# Exploring mutations in a minibinder for Cas2

The target is the bacterial CRISPR-associated endoribonuclease Cas2.

Target sequence: MRFSYLVCYDICDDKRLRKVFQTMRGYGDHLQFSIFECQLTGRDLARCRADLAAIINHKEDQVLFVNLGPAEGRGDRVITALGKPYTAVDSPCIIV

Starting binder: SEIIRYQTKDGLAALEVDLETMRATLVLKKDVSESKKREFSRSVLKIVNFAFKNGIQIVRVVLQ

Folding the sequences together gives this model.
Amino acid sequence: MRFSYLVCYDICDDKRLRKVFQTMRGYGDHLQFSIFECQLTGRDLARCRADLAAIINHKEDQVLFVNLGPAEGRGDRVITALGKPYTAVDSPCIIV
Amino acid sequence: SEIIRYQTKDGLAALEVDLETMRATLVLKKDVSESKKREFSRSVLKIVNFAFKNGIQIVRVVLQ
Repeated sequence: MRFSYLVCYDICDDKRLRKVFQTMRGYGDHLQFSIFECQLTGRDLARCRADLAAIINHKEDQVLFVNLGPAEGRGDRVITALGKPYTAVDSPCIIV
Repeated sequence: SEIIRYQTKDGLAALEVDLETMRATLVLKKDVSESKKREFSRSVLKIVNFAFKNGIQIVRVVLQ
């Protein structure tokens, strides 16, 4: 079974960042700086994690894999919104 | 249903949570200047970690 994953990373070194980017191009689509959307099986996910683990500095870099749910049967994968600006609620909660 | 918006201080990432379901839309700035790209990466990881720690399930991403 294949799942949609959002892969988000913060890589502290430019050389490692380029390697992570090139690696991720083999797994999914580039959405935005340091963010990919991938359609992965459990085997694909394990391989991707292993490939990135061999590149990153485990003390200062971070990679998060966000399971968005099954790839099959989704109406939308990633929505690009245009037009209407954000209208925050009167008192939005700020994450510091 | 009630929607709560959490956002990073820099405004580059937000999480719109349906409190009935604890499901959320992750909202990311579509165009990020070169000078803000590292700040953006940190803000995205911060808000995703916040979701994980608070039992919030991200089910959709929007680029705005």

Every structure and outcome here comes from computer prediction rather than laboratory measurement.

## L45Y + V48M

Problem: In the binder's helix, L45 contacts target C8, Y9, D10, Q62 and L64, while V48 touches target L64. How does L45Y + V48M compare with the starting baseline?

Solution: The pair is computed to be strongly unfavorable, with no reliable placement on the target. Larger side chains may crowd this patch.

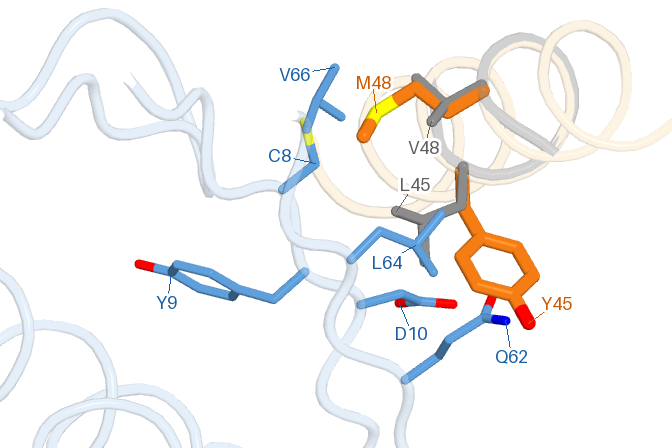
L45Y + V48M overlaid on the baseline pose near target C8 and L64, with old side chains gray, new ones orange and target residues blue. Only one of the repeated predictions is pictured each time, with dashes for its possible hydrogen bonds; the description keeps to bonds found in a majority of the models.

## T8V + L28K

Problem: Binder T8 grazes target I95, and binder L28 grazes target I35. What does T8V + L28K do?

Solution: It is computed to be highly unfavorable, and the binding mode becomes uncertain. Placing a charge beside nonpolar target I35 is one possible cause.

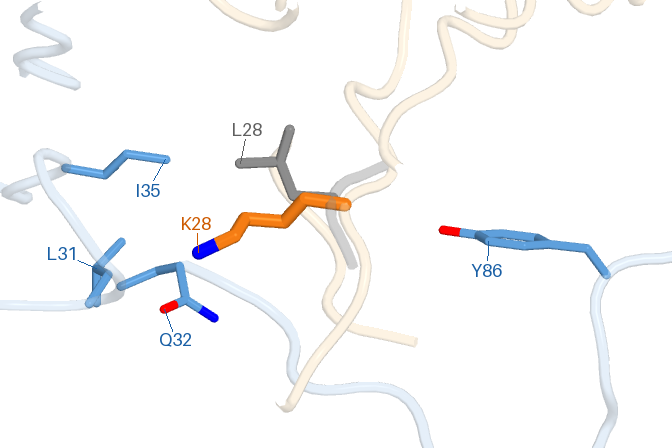
L28K overlaid on the baseline pose near target Q32 and I35.

## T25I + L45I

Problem: Binder strand residue T25 has no lasting target contact, while L45 covers the patch around target C8. How does T25I + L45I fare?

Solution: This candidate is computed to be favorable and becomes the baseline. The binder shifts, I25 reaches target I79, and I45 keeps target C8, Y9 and L64. Binder R38 gains a hydrogen bond to the target I11 backbone, while some first-strand contacts disappear. Better hydrophobic fit at either position could explain the gain.

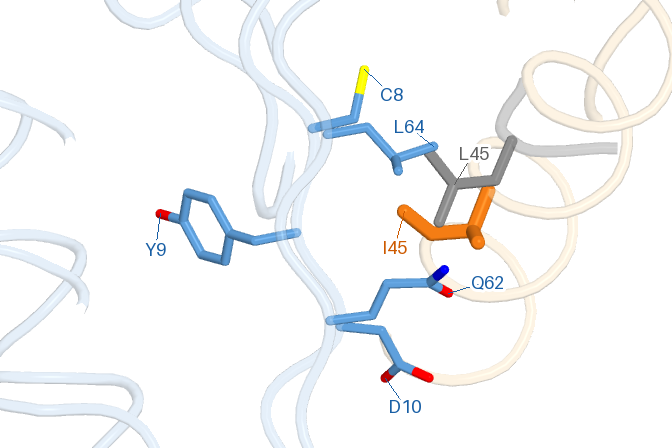
L45I beside target C8, Y9 and L64.

## I3F + K29H

Problem: Binder I3 rests against target Y86, and the K29 backbone hydrogen-bonds to target Q32. Does I3F + K29H matter?

Solution: The computed effect is neutral, so the baseline stays. In a shifted pose, F3 loses the contact, suggesting it is dispensable. H29 keeps the bond, which needs only its backbone.

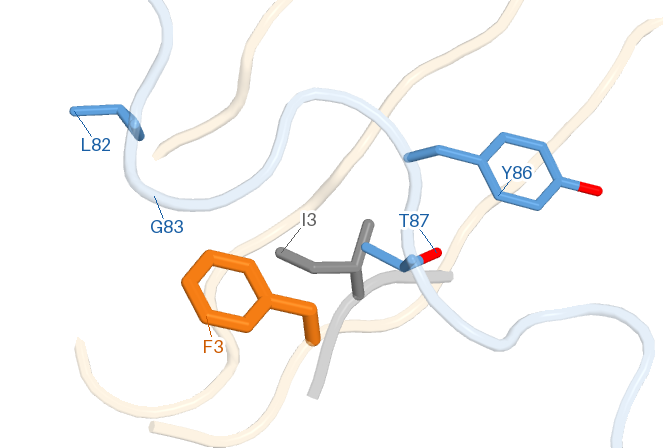
I3F near target Y86.

## R38A + V62E

Problem: Binder helix residue R38 forms a salt bridge with target D10 and contacts target I11 and C12. Binder V62 has no regular partner. What about R38A + V62E?

Solution: Together they are computed to be unfavorable. A38 only brushes target F33, and E62 finds no partner. The lost contacts need not be the cause, since glutamate may also suit the binder's strand less well than valine.

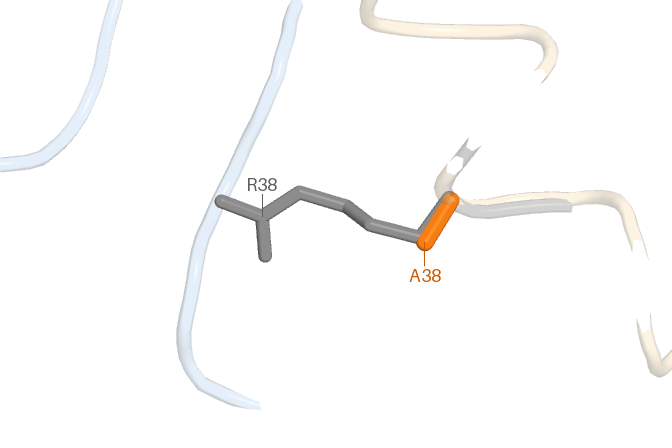
R38A, with the old binder overlaid on the new pose.

## K30T + I58Y

Problem: In the binder's loops, K30 bonds through its backbone to target Q32, and I58 contacts target V66 and L68. What follows from K30T + I58Y?

Solution: The result is computed to be strongly unfavorable, with no dependable pose. Tyrosine may be too bulky for that hydrophobic spot, though K30T could contribute.

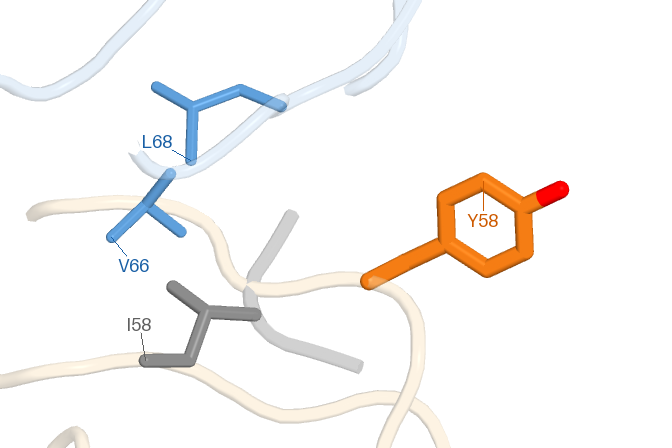
I58Y overlaid on the baseline pose beside target V66 and L68.

## K30Y + I45L

Problem: Binder K30 bonds to target Q32, and I45 touches target C8, Y9 and L64. How does K30Y + I45L compare?

Solution: It is computed to be unfavorable. Y30 keeps the backbone bond and L45 regains target D10 and Q62, but the binder moves and its R38 loses the bond to target I11. Isoleucine may fit better despite touching less, although K30Y clouds the comparison.

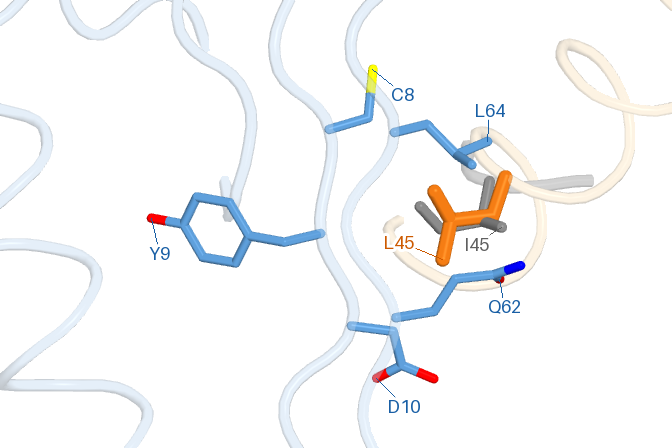
I45L among target C8, D10, Q62 and L64.

## I25A + L28A

Problem: Along one binder strand, I25 meets target I79 and L28 meets target I35. What happens with I25A + L28A?

Solution: Trimming both is computed to be highly unfavorable and leaves the pose unresolved. Alanine probably offers too little hydrophobic surface for the interface or the binder's core.

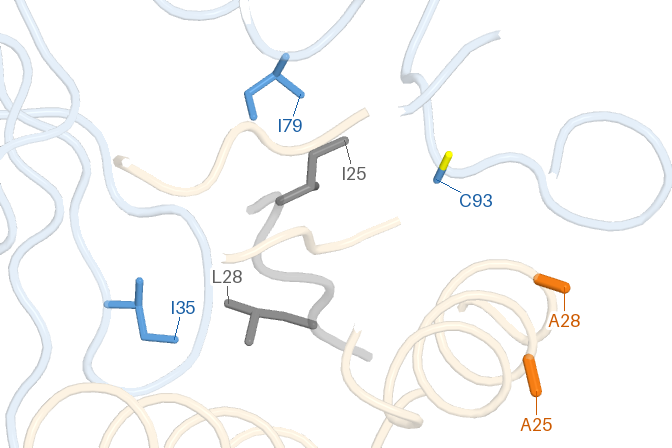
I25A + L28A overlaid on the baseline pose near target I79 and I35.

## S1G + S33P

Problem: Binder loop residues S1 and S33 have no consistent target contacts. What does S1G + S33P change?

Solution: The pair is computed to be neutral and is not kept. Binder V61 picks up target L31, but neither new residue engages the target, which may explain the indifference.

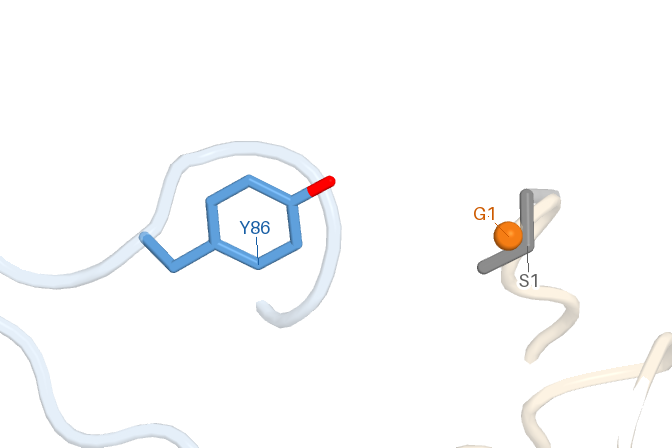
S1G near target Y86.

## S41Q + R60K

Problem: Binder helix residue S41 hydrogen-bonds to target S34, and strand residue R60 lies against target I79. How does S41Q + R60K do?

Solution: These mutations are computed to be unfavorable. Both interactions survive in a shifted pose, and Q41 also presses against target S34, so the contacts offer no clear explanation.

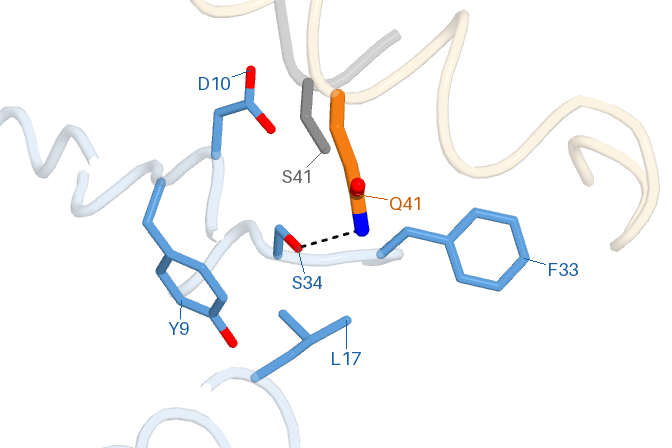
S41Q near target F33 and S34.

## F40L + I58N

Problem: Binder helix residue F40 nestles against target Q32, F33 and I35, while I58 touches target V66 and L68. What is the effect of F40L + I58N?

Solution: It is computed to be strongly unfavorable, and no trustworthy pose emerges. Losing the aromatic ring, putting a polar amide on a hydrophobic patch, or both could be responsible.

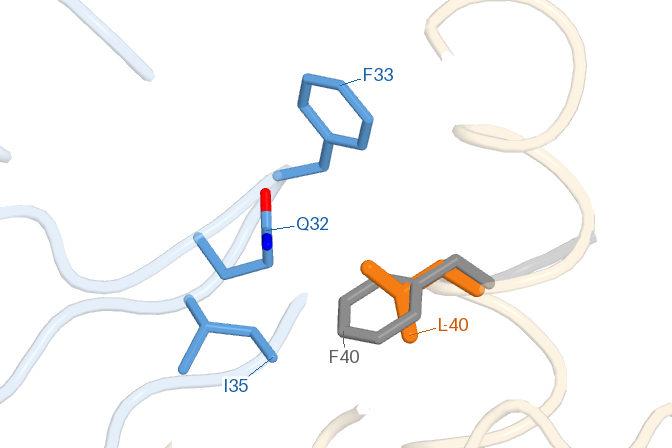
F40L overlaid on the baseline pose beside target Q32, F33 and I35.

## S33P + R38H

Problem: Binder S33 has no stable partner, while R38 engages target D10, I11 and C12. Where does S33P + R38H lead?

Solution: The combination is computed to be favorable, giving a new baseline. P33 skims target F33, and H38 gives up the arginine's contacts. As the pose shifts, binder Y6 reaches target I95, binder L63 reaches target L31, and the binder's D31 backbone bonds to target Q32. This reseating may outweigh the lost salt bridge. The earlier neutral result with S33P hints that R38H matters, without isolating it.

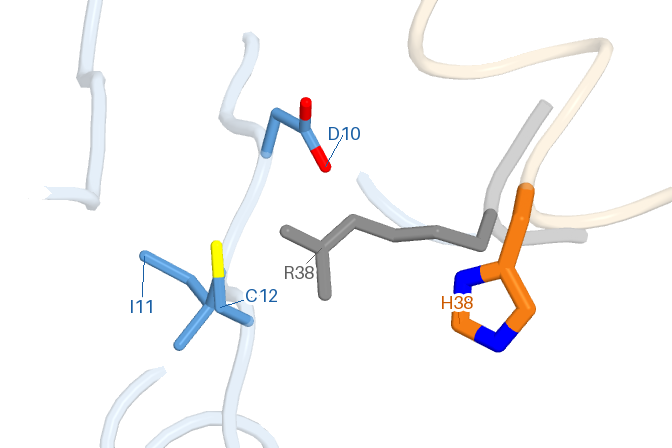
R38H near target D10, I11 and C12.

## V17F + V48L

Problem: Binder strand residue V17 makes no steady contact, and V48 touches target L64. How does V17F + V48L fare?

Solution: The candidate is computed to be highly unfavorable, even though L48 adds target C8 and V66. Position 48 may prefer a small residue, consistent with the V48M candidate, or F17, still without a target partner, may disturb the fold.

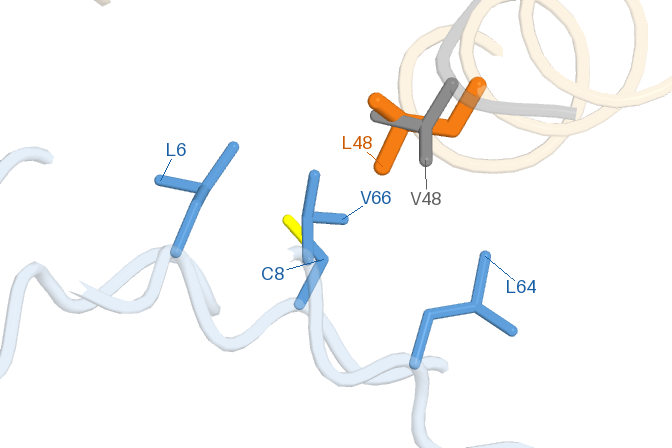
V48L beside target C8, L64 and V66.

## I58V + L63F

Problem: Binder I58 contacts target V66 and L68, and L63, on the last strand, contacts target L31. What does I58V + L63F bring?

Solution: The swap is computed to be neutral, leaving the baseline in place. V58 keeps both partners, while F63 keeps target L31 and adds Q32. Staying hydrophobic probably preserves the fit.

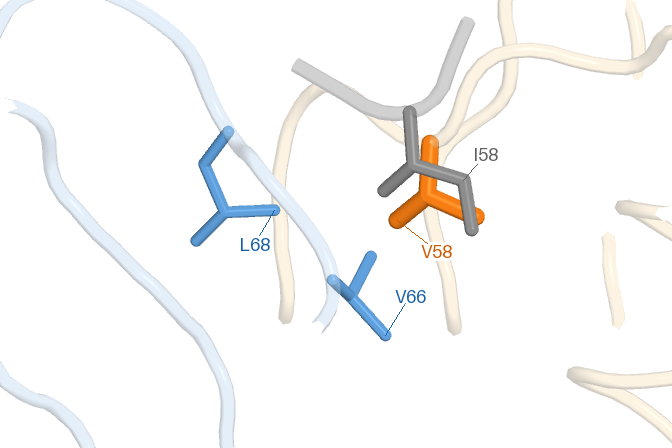
I58V beside target V66 and L68.

## K46L + L63E

Problem: Binder helix residue K46 touches the target's terminal I95 and V96, and binder L63 touches target L31. What about K46L + L63E?

Solution: This pair is computed to be strongly unfavorable. L46 loses its partners, E63 trades hydrophobic packing for a hydrogen bond to target Q32, and binder D31 loses its own bond there. The new bond probably cannot repay those losses.

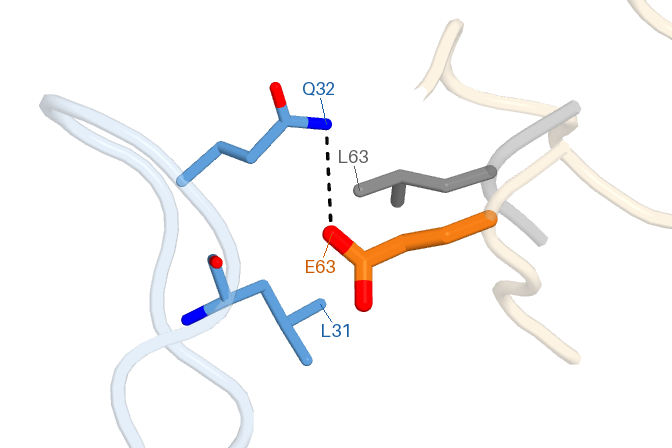
L63E near target L31 and Q32.

## L15P + L63A

Problem: Binder strand residue L15 has no persistent target contact, while L63 sits against target L31. How does L15P + L63A compare?

Solution: Its effect is computed to be highly unfavorable. The binder moves, A63 merely grazes target Q32, and binder D31 loses its bond. Lost packing may be the cause, but proline could also disrupt the binder's sheet.

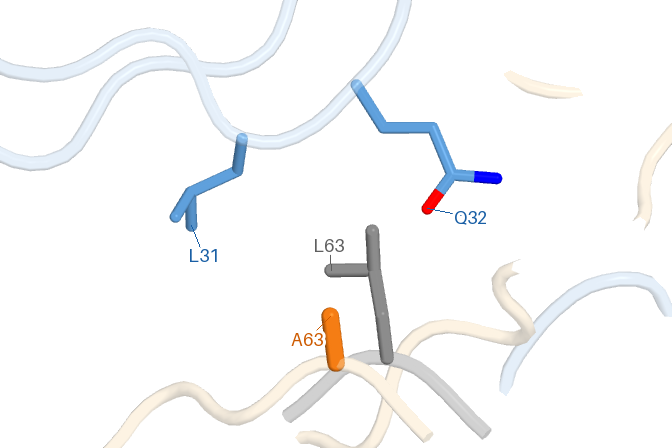
L63A near target L31 and Q32.

## L28I + Q64W

Problem: Binder L28 touches target I35, while the binder's terminal Q64 has no regular partner. Does L28I + Q64W make a difference?

Solution: The computed outcome is essentially unchanged, and neither mutation is kept. Despite a pose shift, I28 still meets target I35 and W64 stays unengaged. A similarly sized hydrophobic residue seems sufficient at 28.

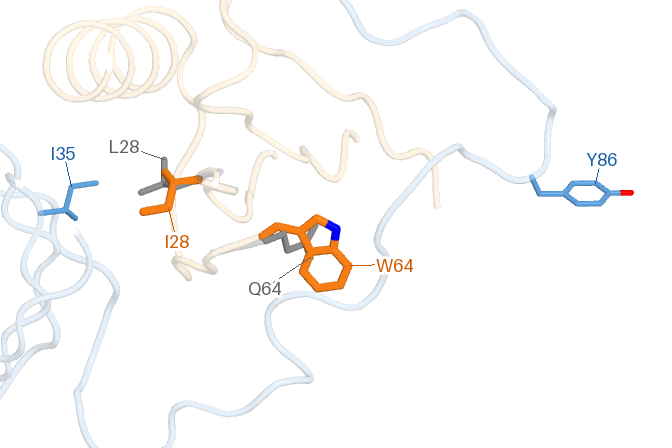
L28I + Q64W near target I35 and Y86.

## S41L + I45H

Problem: Binder S41 bonds to target S34, and I45 contacts target C8, Y9 and L64. What results from S41L + I45H?

Solution: The mutations are computed to be strongly unfavorable, with no convincing pose. Histidine, like tyrosine earlier, may fit poorly at 45, or leucine may crowd position 41.

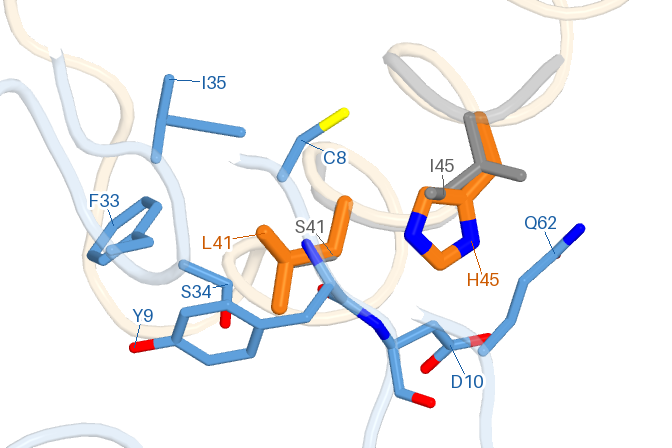
S41L + I45H overlaid on the baseline pose near target C8, Y9 and S34.

## S41P + F52M

Problem: In the binder's helix, S41 bonds to target S34 and F52 touches target V66. How does S41P + F52M do?

Solution: This candidate is computed to be favorable and replaces the baseline. P41 packs against target S34, while M52 has no lasting contact. Binder E34 gains target F33, and the backbone bond to target Q32 passes from binder D31 to K30. Compact proline may seat the helix better, though F52M could be responsible too.

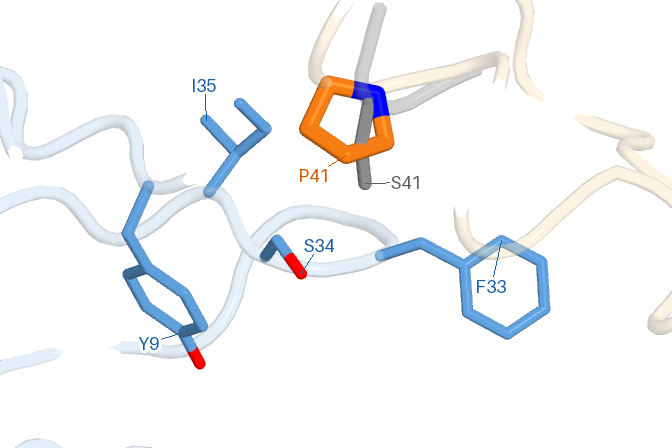
S41P near target F33, S34 and I35.

## The resulting design

The best design carries T25I + S33P + R38H + S41P + L45I + F52M. It is computed to be far more favorable than the start, with a confidently predicted interface.

Final binder: SEIIRYQTKDGLAALEVDLETMRAILVLKKDVPESKKHEFPRSVIKIVNFAMKNGIQIVRVVLQ

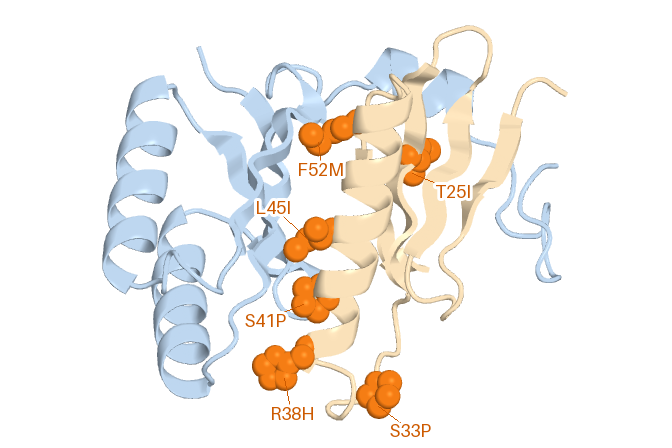
The final complex, with the target pale blue, the binder pale orange and mutated side chains as orange spheres.

## What Cas2 wants from a binder

Because the mutations come in pairs, individual preferences are inferences. The predictions favor a largely hydrophobic helix face: aromatic F40 against target Q32, F33 and I35, compact P41 against target S34, and branched I45 and V48 against target L64.

Beyond the helix, they favor leucine or isoleucine at binder 28 for target I35, isoleucine or valine at 58 for target L68, and leucine or phenylalanine at 63 for target L31. Binder I25 and V61 add nonpolar contacts with target L82 and L6, respectively.

Polar contacts complete the modelled interface. The binder's K29 and K30 backbones bond to target Q32, its K37 and H38 engage target D14, and its R42 pairs with target D10.

The predictions discourage rings at binder 45, larger residues at 48, tyrosine or asparagine at 58, and alanine or charge at 28 and 63. Extra contacts alone are no guarantee of a better predicted fit.